Editing an antibody Fv against a bacterial multi-ubiquitin domain-containing protein

Target sequence: MAVEKDIEVEVWVNDKPVVLRGVRQTGASIKQAAITEGVRIDEDFVLSIELGGGRTKLVGDDDEVVVRAGERFLAIENDDNS

Starting Fv, heavy and light chains: VH: QVQLVQSGAEVKKPGSSVKVSCKASGGRFSSIQLSWVRQAPGQGLEWMGWIQPALGTTNYAQKFQGRVIITADESSNTAYMELNSLKSEDTAVYYCAKRHRAIDTEIGDVVTYYIDIWGQGTMVTVSS VL: DIVLTQTPLSLPVSLGDQASISCRSSQSLLDDDGDSNLHWYLQKPGQSPKLLIYKTIDRFSGVPDRFSGSGSGTDFTLKISRVEAEDLGVYFCSQESDDVPLTFGAGTKLELK

Computed backbone of the complex, before any changes:
């Protein structure tokens, strides 16, 4: 397979395209990439991956995620964390 | 880098309790999951339980159910393990350890857990 | 609970030897991805355990390539191609999942002859 960090993967964060470098990501790195690309979030937002059937799964800052192109994430401000 | 620093060694009498602390730094404490594992002198490793501090949820090993209490204080980034009704066989080094989680997005759940970071250990000696 | 059986319990070596440590699981450790959730730790004398290999074959950051893991399902092997002094200590296999308590093998002490 190609070297992981040379692979660019496009995902969606709050319906905006975000390009990730490498397939191995964490909740923190996905949020940081989104912030860098101008999505209006910060590092304290709660990240979830959107799954089929209206389900979501929380992705913690330290949780590892192997991302695939077109995957959709939702980042929501956490009132308890603000 | 997450780091785990534990409280110092303790000497206890049978029937008493011990409370070991584990301070986490270098990461967001609310997103960290911590296990407690002990090791009697010259012996193997024995899991005691884990805590997910953000949710306050715990899971205790059956052997320790009713004797162990695992808690967390988010304001100090510190987890605690309390073991009650101590016996001489509870003499051991007690470790806190960070659970790593990997999520598979097609499955929609965590598929892998392993410990990636260990505290330095706390020796607890139970003697009369 | 899942029982992990390590062999041998003691493995005397000379520096430069190849070493091989076995871990057998009482139940399959395959996940839905087809990976096996068997991990290896090294505890050097006087130290905390440290992760060497996770998911059977993946070396943790900073682990030399003389360490390799293999196996699938229930039978697993850790190999050290050329033992160095820093490799001495006790090796543990482990497994953990959401529904199954974390368990460890009894350990294999790698020590000088």

Residues are numbered sequentially along each chain, without an antibody numbering scheme, and binder residues are marked heavy or light. All structures and binding outcomes here were computed, and none was measured at the bench.

The starting site centred on an acidic stretch of the target, D61 to E64, and the strand running on toward R68. Target I49 and V59 offered nonpolar surface nearby, while K57 offered a positive charge. Heavy CDR-H3 made most of the contacts, and heavy R28 in CDR-H1 reached target D61. Each round edited the parent sequence, meaning the best design up to that point.

Round 1. With I to W at heavy position 103 and T to V at heavy position 105, both in CDR-H3, the binder may well have bound less avidly, by prediction. Heavy I103 had packed against target V59 and D63, while heavy T105 had hydrogen-bonded to target R68 and E71. The variant could not be placed reliably. Tryptophan may have been too bulky, but the edits were not separated, and both were dropped.

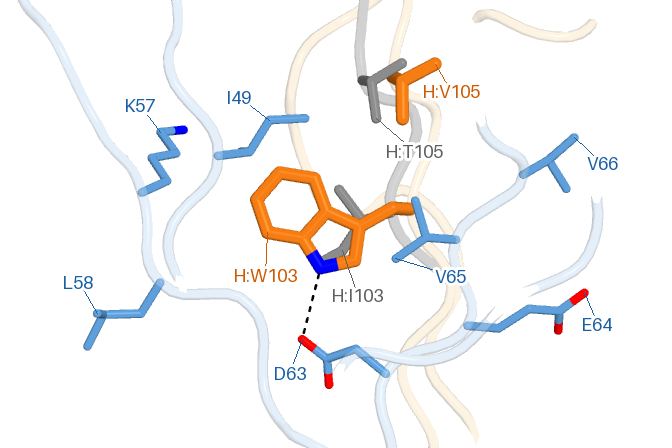
I to W at heavy 103 and T to V at heavy 105 near target I49 and D63 to V66, with old side chains gray, new ones orange and target residues blue. Each close-up shows one of several predicted models, with close polar atoms joined by dashes; the text goes by what most predictions agree on, which may be fewer bonds.

Round 2. The variant with R to Y at heavy position 28 and R to N at heavy position 101 seemed, in the model, to bind less strongly than the parent sequence. The arginines had formed salt bridges with target D61 and D63, respectively. No dependable pose emerged. Removing both positive charges from an acidic patch may have been costly, and the parent sequence stayed.

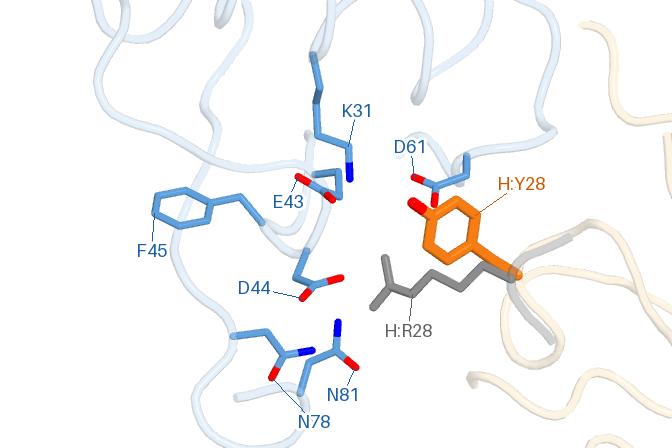
R to Y at heavy 28, laid onto the earlier pose, near target K31, E43, D44 and D61.

Round 3. With R to T at heavy position 28 and S to N at light position 36 in place, the binder was predicted to match the parent sequence. Heavy T28 exchanged the salt bridge to target D61 for a hydrogen bond and removed a positive charge from beside target K31, plausibly an even trade. Light position 36, in CDR-L1, made no lasting contact either way. Neither edit was kept.

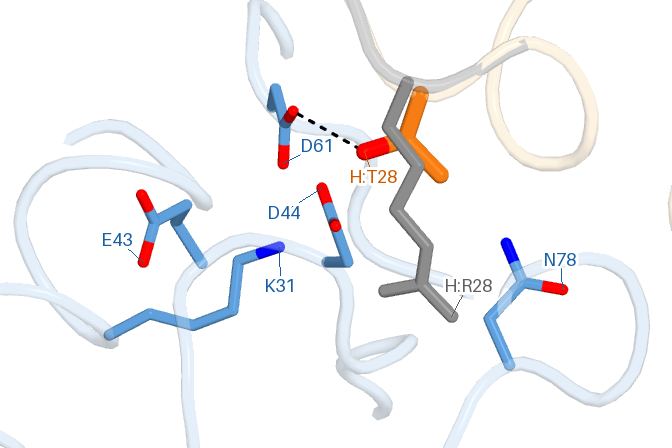
R to T at heavy 28, with the old binder laid onto the new pose, near target K31, E43, D44 and D61.

Round 4. The computed effect of D to L at heavy position 109 and Y to F at heavy position 114 on binding was negative. In CDR-H3, heavy D109 had formed a salt bridge with target K57, and heavy Y114 had grazed target E64. Leucine cannot supply that charge pairing, a possible cause, though the new pose was too uncertain to read. Both edits were discarded.

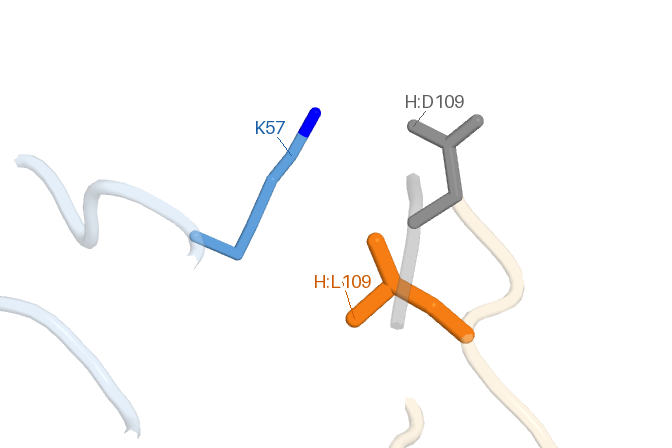
D to L at heavy 109, laid onto the earlier pose, near target K57.

Round 5. Predicted binding after H to S at heavy position 100 and Y to F at light position 54 was far worse than that of the parent sequence. Heavy H100 had hydrogen-bonded to target E64, whereas light Y54, in the framework, had no consistent contact. No convincing complex formed. Serine may have been too short to reach the glutamate, and the pair was rejected.

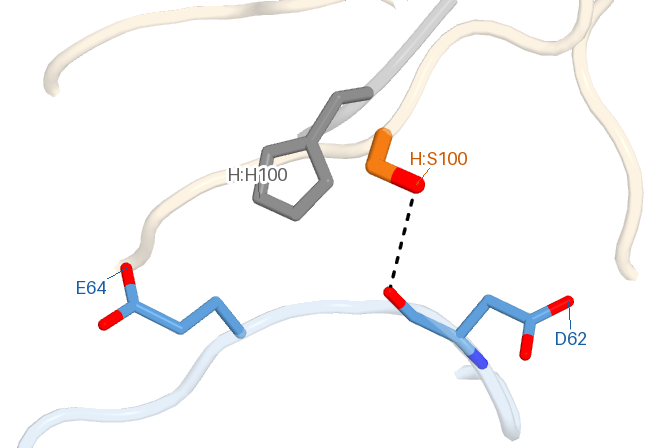
H to S at heavy 100, near target D62 and E64.

Round 6. With A to V at heavy position 102 and T to V at heavy position 105, the binder was expected to bind far more avidly. Heavy V102 still rested on target E64. Heavy V105 gave up threonine's hydrogen bonds to target R68 and E71, but packed against target I49, V66, V67, E71 and F73. Heavy I103 and V105 both gained backbone hydrogen bonds to target V66.

Beta-branched residues favor extended backbones, so the loop may have paired better with the target strand. Neither edit could claim the gain alone, although the shared valine at heavy 105 cast suspicion on the tryptophan in round 1. Both edits entered the parent sequence.

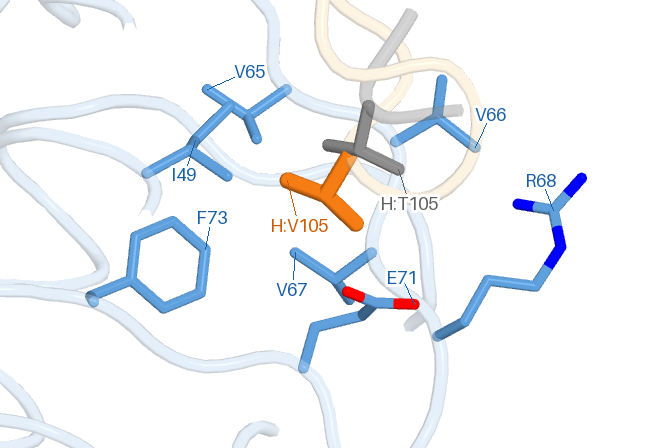
T to V at heavy 105, near target I49, V66, V67, R68, E71 and F73.

Round 7. The variant with I to H at heavy position 32 and K to Y at heavy position 98 appeared in the model to bind far less strongly than the parent sequence. Both original residues had just brushed target D62. Heavy H32, in CDR-H1, gained hydrogen bonds to target D62 and D63, but heavy Y98, at the base of CDR-H3, lost contact. The bond from heavy H100 to target E64 also disappeared, suggesting a disturbed loop base. The edits were set aside.

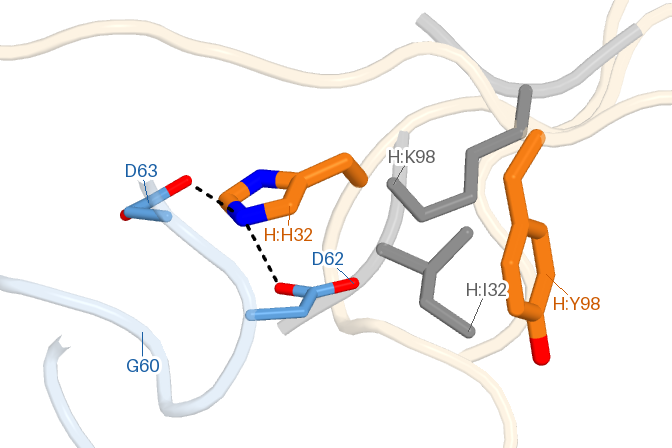
I to H at heavy 32 and K to Y at heavy 98, near target G60, D62 and D63.

Round 8. With V to A at heavy position 102 and I to F at heavy position 103 in place, the binder was predicted to underperform the parent sequence by a wide margin. Heavy A102 hardly reached target E64. Heavy F103 packed against target I49, K57, V59 and V65, yet both backbone bonds to target V66 were lost. The ring's extra packing apparently could not make up for poorer strand pairing, and neither edit survived.

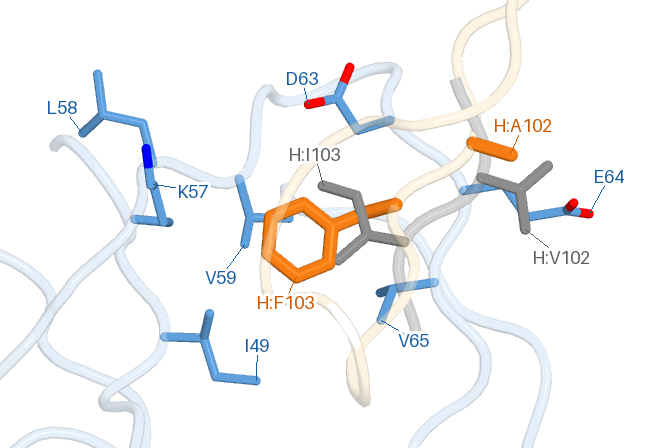
I to F at heavy 103 and V to A at heavy 102, near target I49, K57, V59 and E64.

Round 9. The modelled effect of D to W at heavy position 104 and D to E at heavy position 109 on binding was negative. Heavy W104 packed on target V66, which aspartate had only skimmed. Heavy E109 lay against target L51 without the salt bridge to target K57, and heavy I103 left target V59 and D63. Keeping the charge had not kept the pairing, perhaps because of the longer side chain. The parent sequence stood.

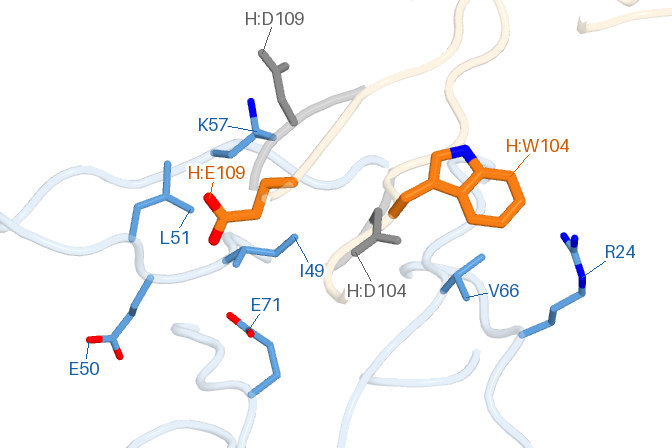
D to E at heavy 109 and D to W at heavy 104, near target L51, K57 and V66.

Round 10. Computed binding after G to D at heavy position 27 and G to S at heavy position 108 was far worse than that of the parent sequence. Heavy position 27, in CDR-H1, remained out of steady contact. Heavy G108 had lightly touched target L51 and K57, and serine there gained a backbone hydrogen bond to K57. Heavy V105 left target F73, but the contacts hardly explained so large a loss. Either glycine may have allowed a useful backbone conformation, and both were retained.

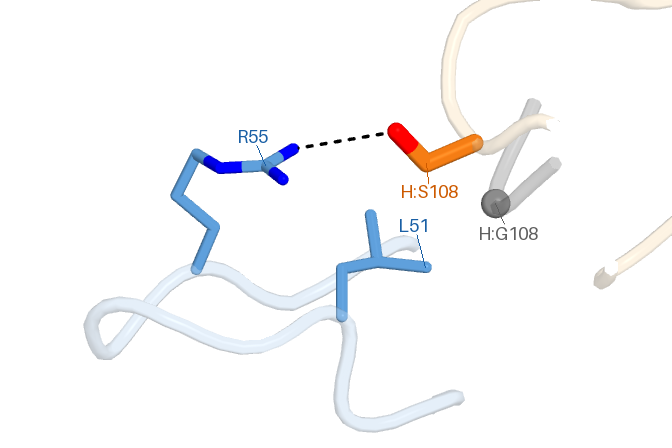
G to S at heavy 108, near target L51 and R55.

Round 11. With R to Q at heavy position 101 and E to L at heavy position 106, the binder may well have bound far more avidly, according to the prediction. Heavy Q101 replaced the salt bridge to target D63 with hydrogen bonds, reached the backbone of target L58, and put no charge beside target K57. Heavy L106 traded a salt bridge with target R68 for packing on target V66.

The pose shifted, bringing heavy R28 against target E43 and D44, with a salt bridge to E43. The gain may have come from this reseating as a whole, and could not be assigned to one edit. Both were carried forward.

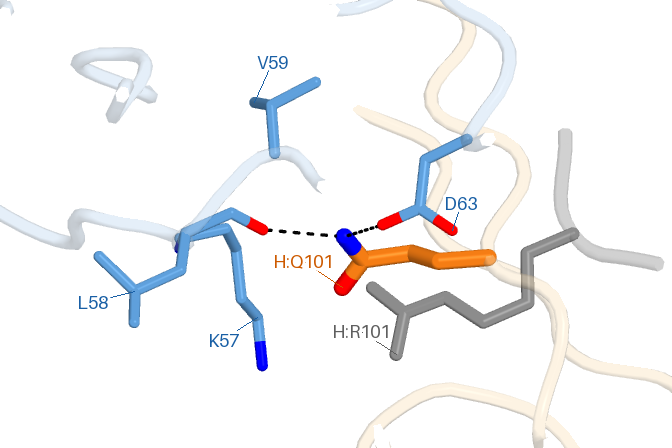
R to Q at heavy 101, near target K57, L58, V59 and D63.

Round 12. The variant with V to I at heavy position 105 and G to K at heavy position 108 seemed, computationally, to bind less strongly than the parent sequence. Heavy I105 kept its backbone bonds but lost contact with target V67, and heavy I103 came away from target I49. Heavy K108 found no stable partner, where glycine had grazed target R68. Crowding by isoleucine or a lysine near that arginine could have been responsible, and both edits were dropped.

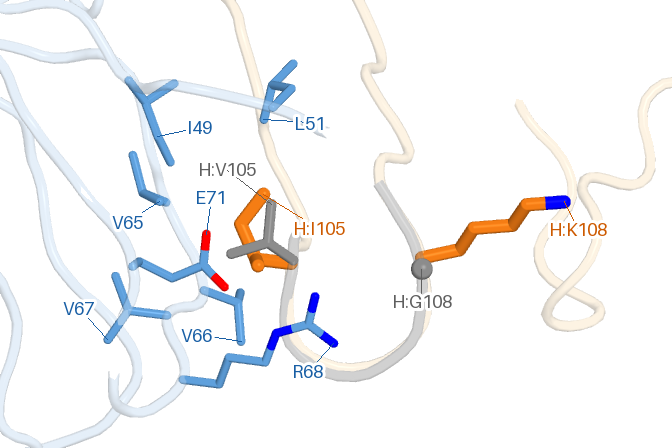
V to I at heavy 105 and G to K at heavy 108, near target I49, V66, V67 and R68.

Round 13. With Q to L at heavy position 101 and L to Y at heavy position 106 in place, the binder matched the parent sequence in predicted binding. Heavy L101 lost glutamine's side-chain hydrogen bonds but kept its backbone bonds to target D63 and E64. Heavy Y106 only skimmed target V23 and V66 to R68. New bonds from heavy S31 and Q33 to the target backbone may have compensated, so glutamine's own bonds looked dispensable. The parent sequence was unchanged.

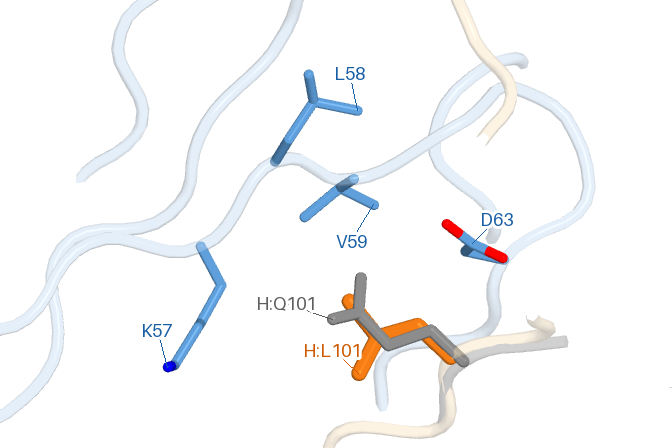
Q to L at heavy 101, near target K57, L58, V59 and D63.

Round 14. The predicted effect of Q to D at heavy position 52 and I to V at heavy position 103 on binding was strongly negative. Heavy Q52, in CDR-H2, had packed on target L58, and heavy I103 on target I49. The variant had no trustworthy pose. A carboxylate would be a poor neighbor for leucine, particularly near an acidic patch, but this round alone could not assign the loss. Neither edit was adopted.

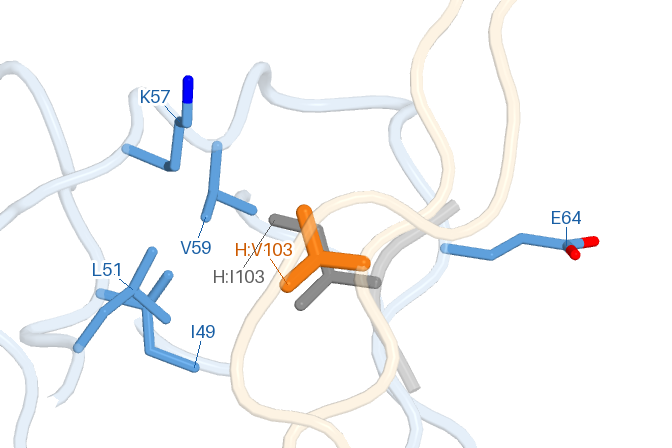
I to V at heavy 103, near target I49, L51, K57, V59 and E64.

Round 15. Modelled binding after S to A at heavy position 30 and K to A at heavy position 98 was worse than that of the parent sequence. Alanine at heavy 30, in CDR-H1, could not keep serine's hydrogen bond to target N78, and heavy A98 lost the slight contact with target D62. As in round 7, the bond from heavy H100 to target E64 vanished, hinting that heavy K98 helped position the histidine. Both edits were rejected.

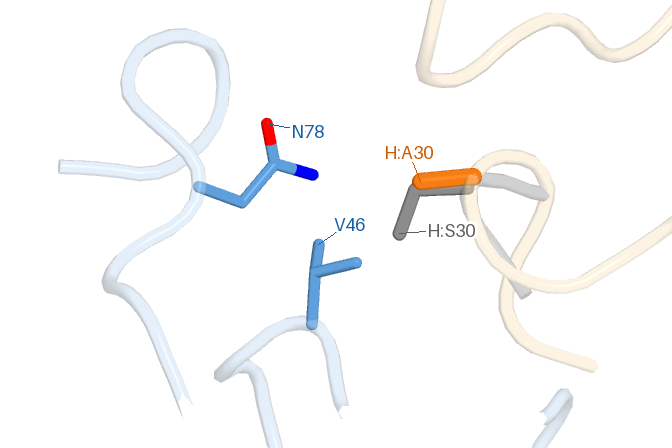
S to A at heavy 30, near target V46 and N78.

Round 16. With I to V at heavy position 103 and V to T at heavy position 105, the binder was expected to bind about as before. Heavy V103 packed on target L51 instead of I49. Heavy T105 lost packing on target I49 and V67 but added hydrogen bonds to the backbone of target V66 and R68. The strand pairing survived, which plausibly explained the tie, and tolerance of heavy V103 pointed to heavy D52 as the likelier problem in round 14. The parent sequence was kept.

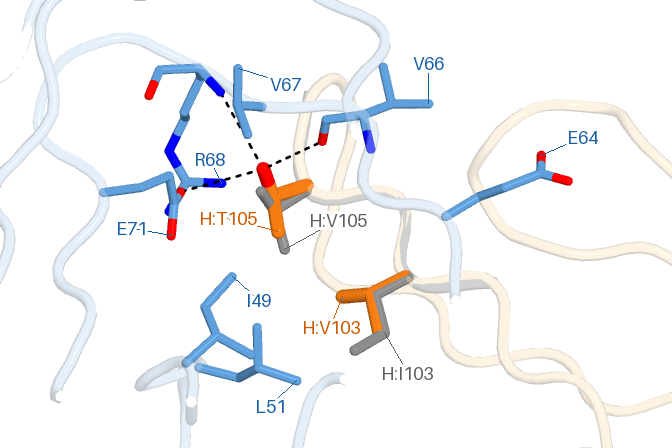
V to T at heavy 105 and I to V at heavy 103, near target I49, L51, V66 and R68.

The best design overall came from round 11. It carried four heavy-chain edits: R to Q at position 101, A to V at position 102, T to V at position 105 and E to L at position 106. Its interface was modelled with confidence, and its predicted binding was far better than that of the starting design.

Final sequence: VH: QVQLVQSGAEVKKPGSSVKVSCKASGGRFSSIQLSWVRQAPGQGLEWMGWIQPALGTTNYAQKFQGRVIITADESSNTAYMELNSLKSEDTAVYYCAKRHQVIDVLIGDVVTYYIDIWGQGTMVTVSS VL: DIVLTQTPLSLPVSLGDQASISCRSSQSLLDDDGDSNLHWYLQKPGQSPKLLIYKTIDRFSGVPDRFSGSGSGTDFTLKISRVEAEDLGVYFCSQESDDVPLTFGAGTKLELK

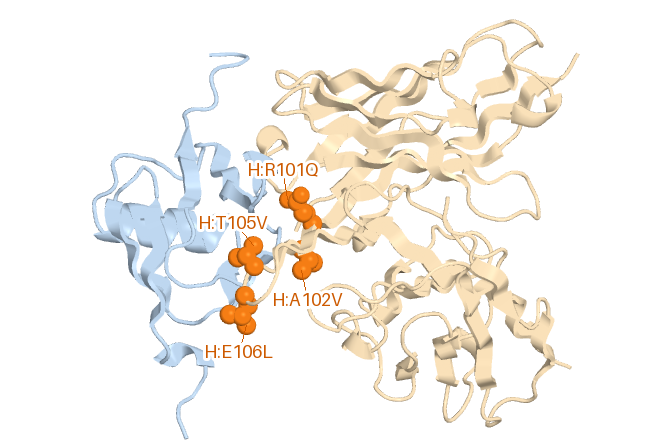
The whole final complex, with the target pale blue, the binder pale orange and side chains that differ from the start as orange spheres.

For this target, the predictions favored a CDR-H3 that paired like a strand with target E64 to R68, through the backbone of heavy 101, 103 and 105. They favored compact beta-branched side chains in that stretch: V at heavy 102, I or V at heavy 103, and V at heavy 105, or T there alongside heavy V103. Heavy 101 and 106 did best with the uncharged pairs Q and L or L and Y, although N at heavy 101 had fared poorly in an earlier pairing.

Around that core, the favored design kept heavy H100 on target E64 with heavy K98 nearby, heavy Q52 and L55 against target L58, and heavy S30 bonded to target N78. Its salt bridges joined heavy R28 to target E43, D44 and D61, heavy D109 to target R68, and light D98 to target R55 and K57. Since every edit was tested in a pair, the warnings remained tentative. The predictions disfavored aromatic rings at heavy 103, an acid at heavy 52, and variants that replaced heavy K98, H100, G108 or D109.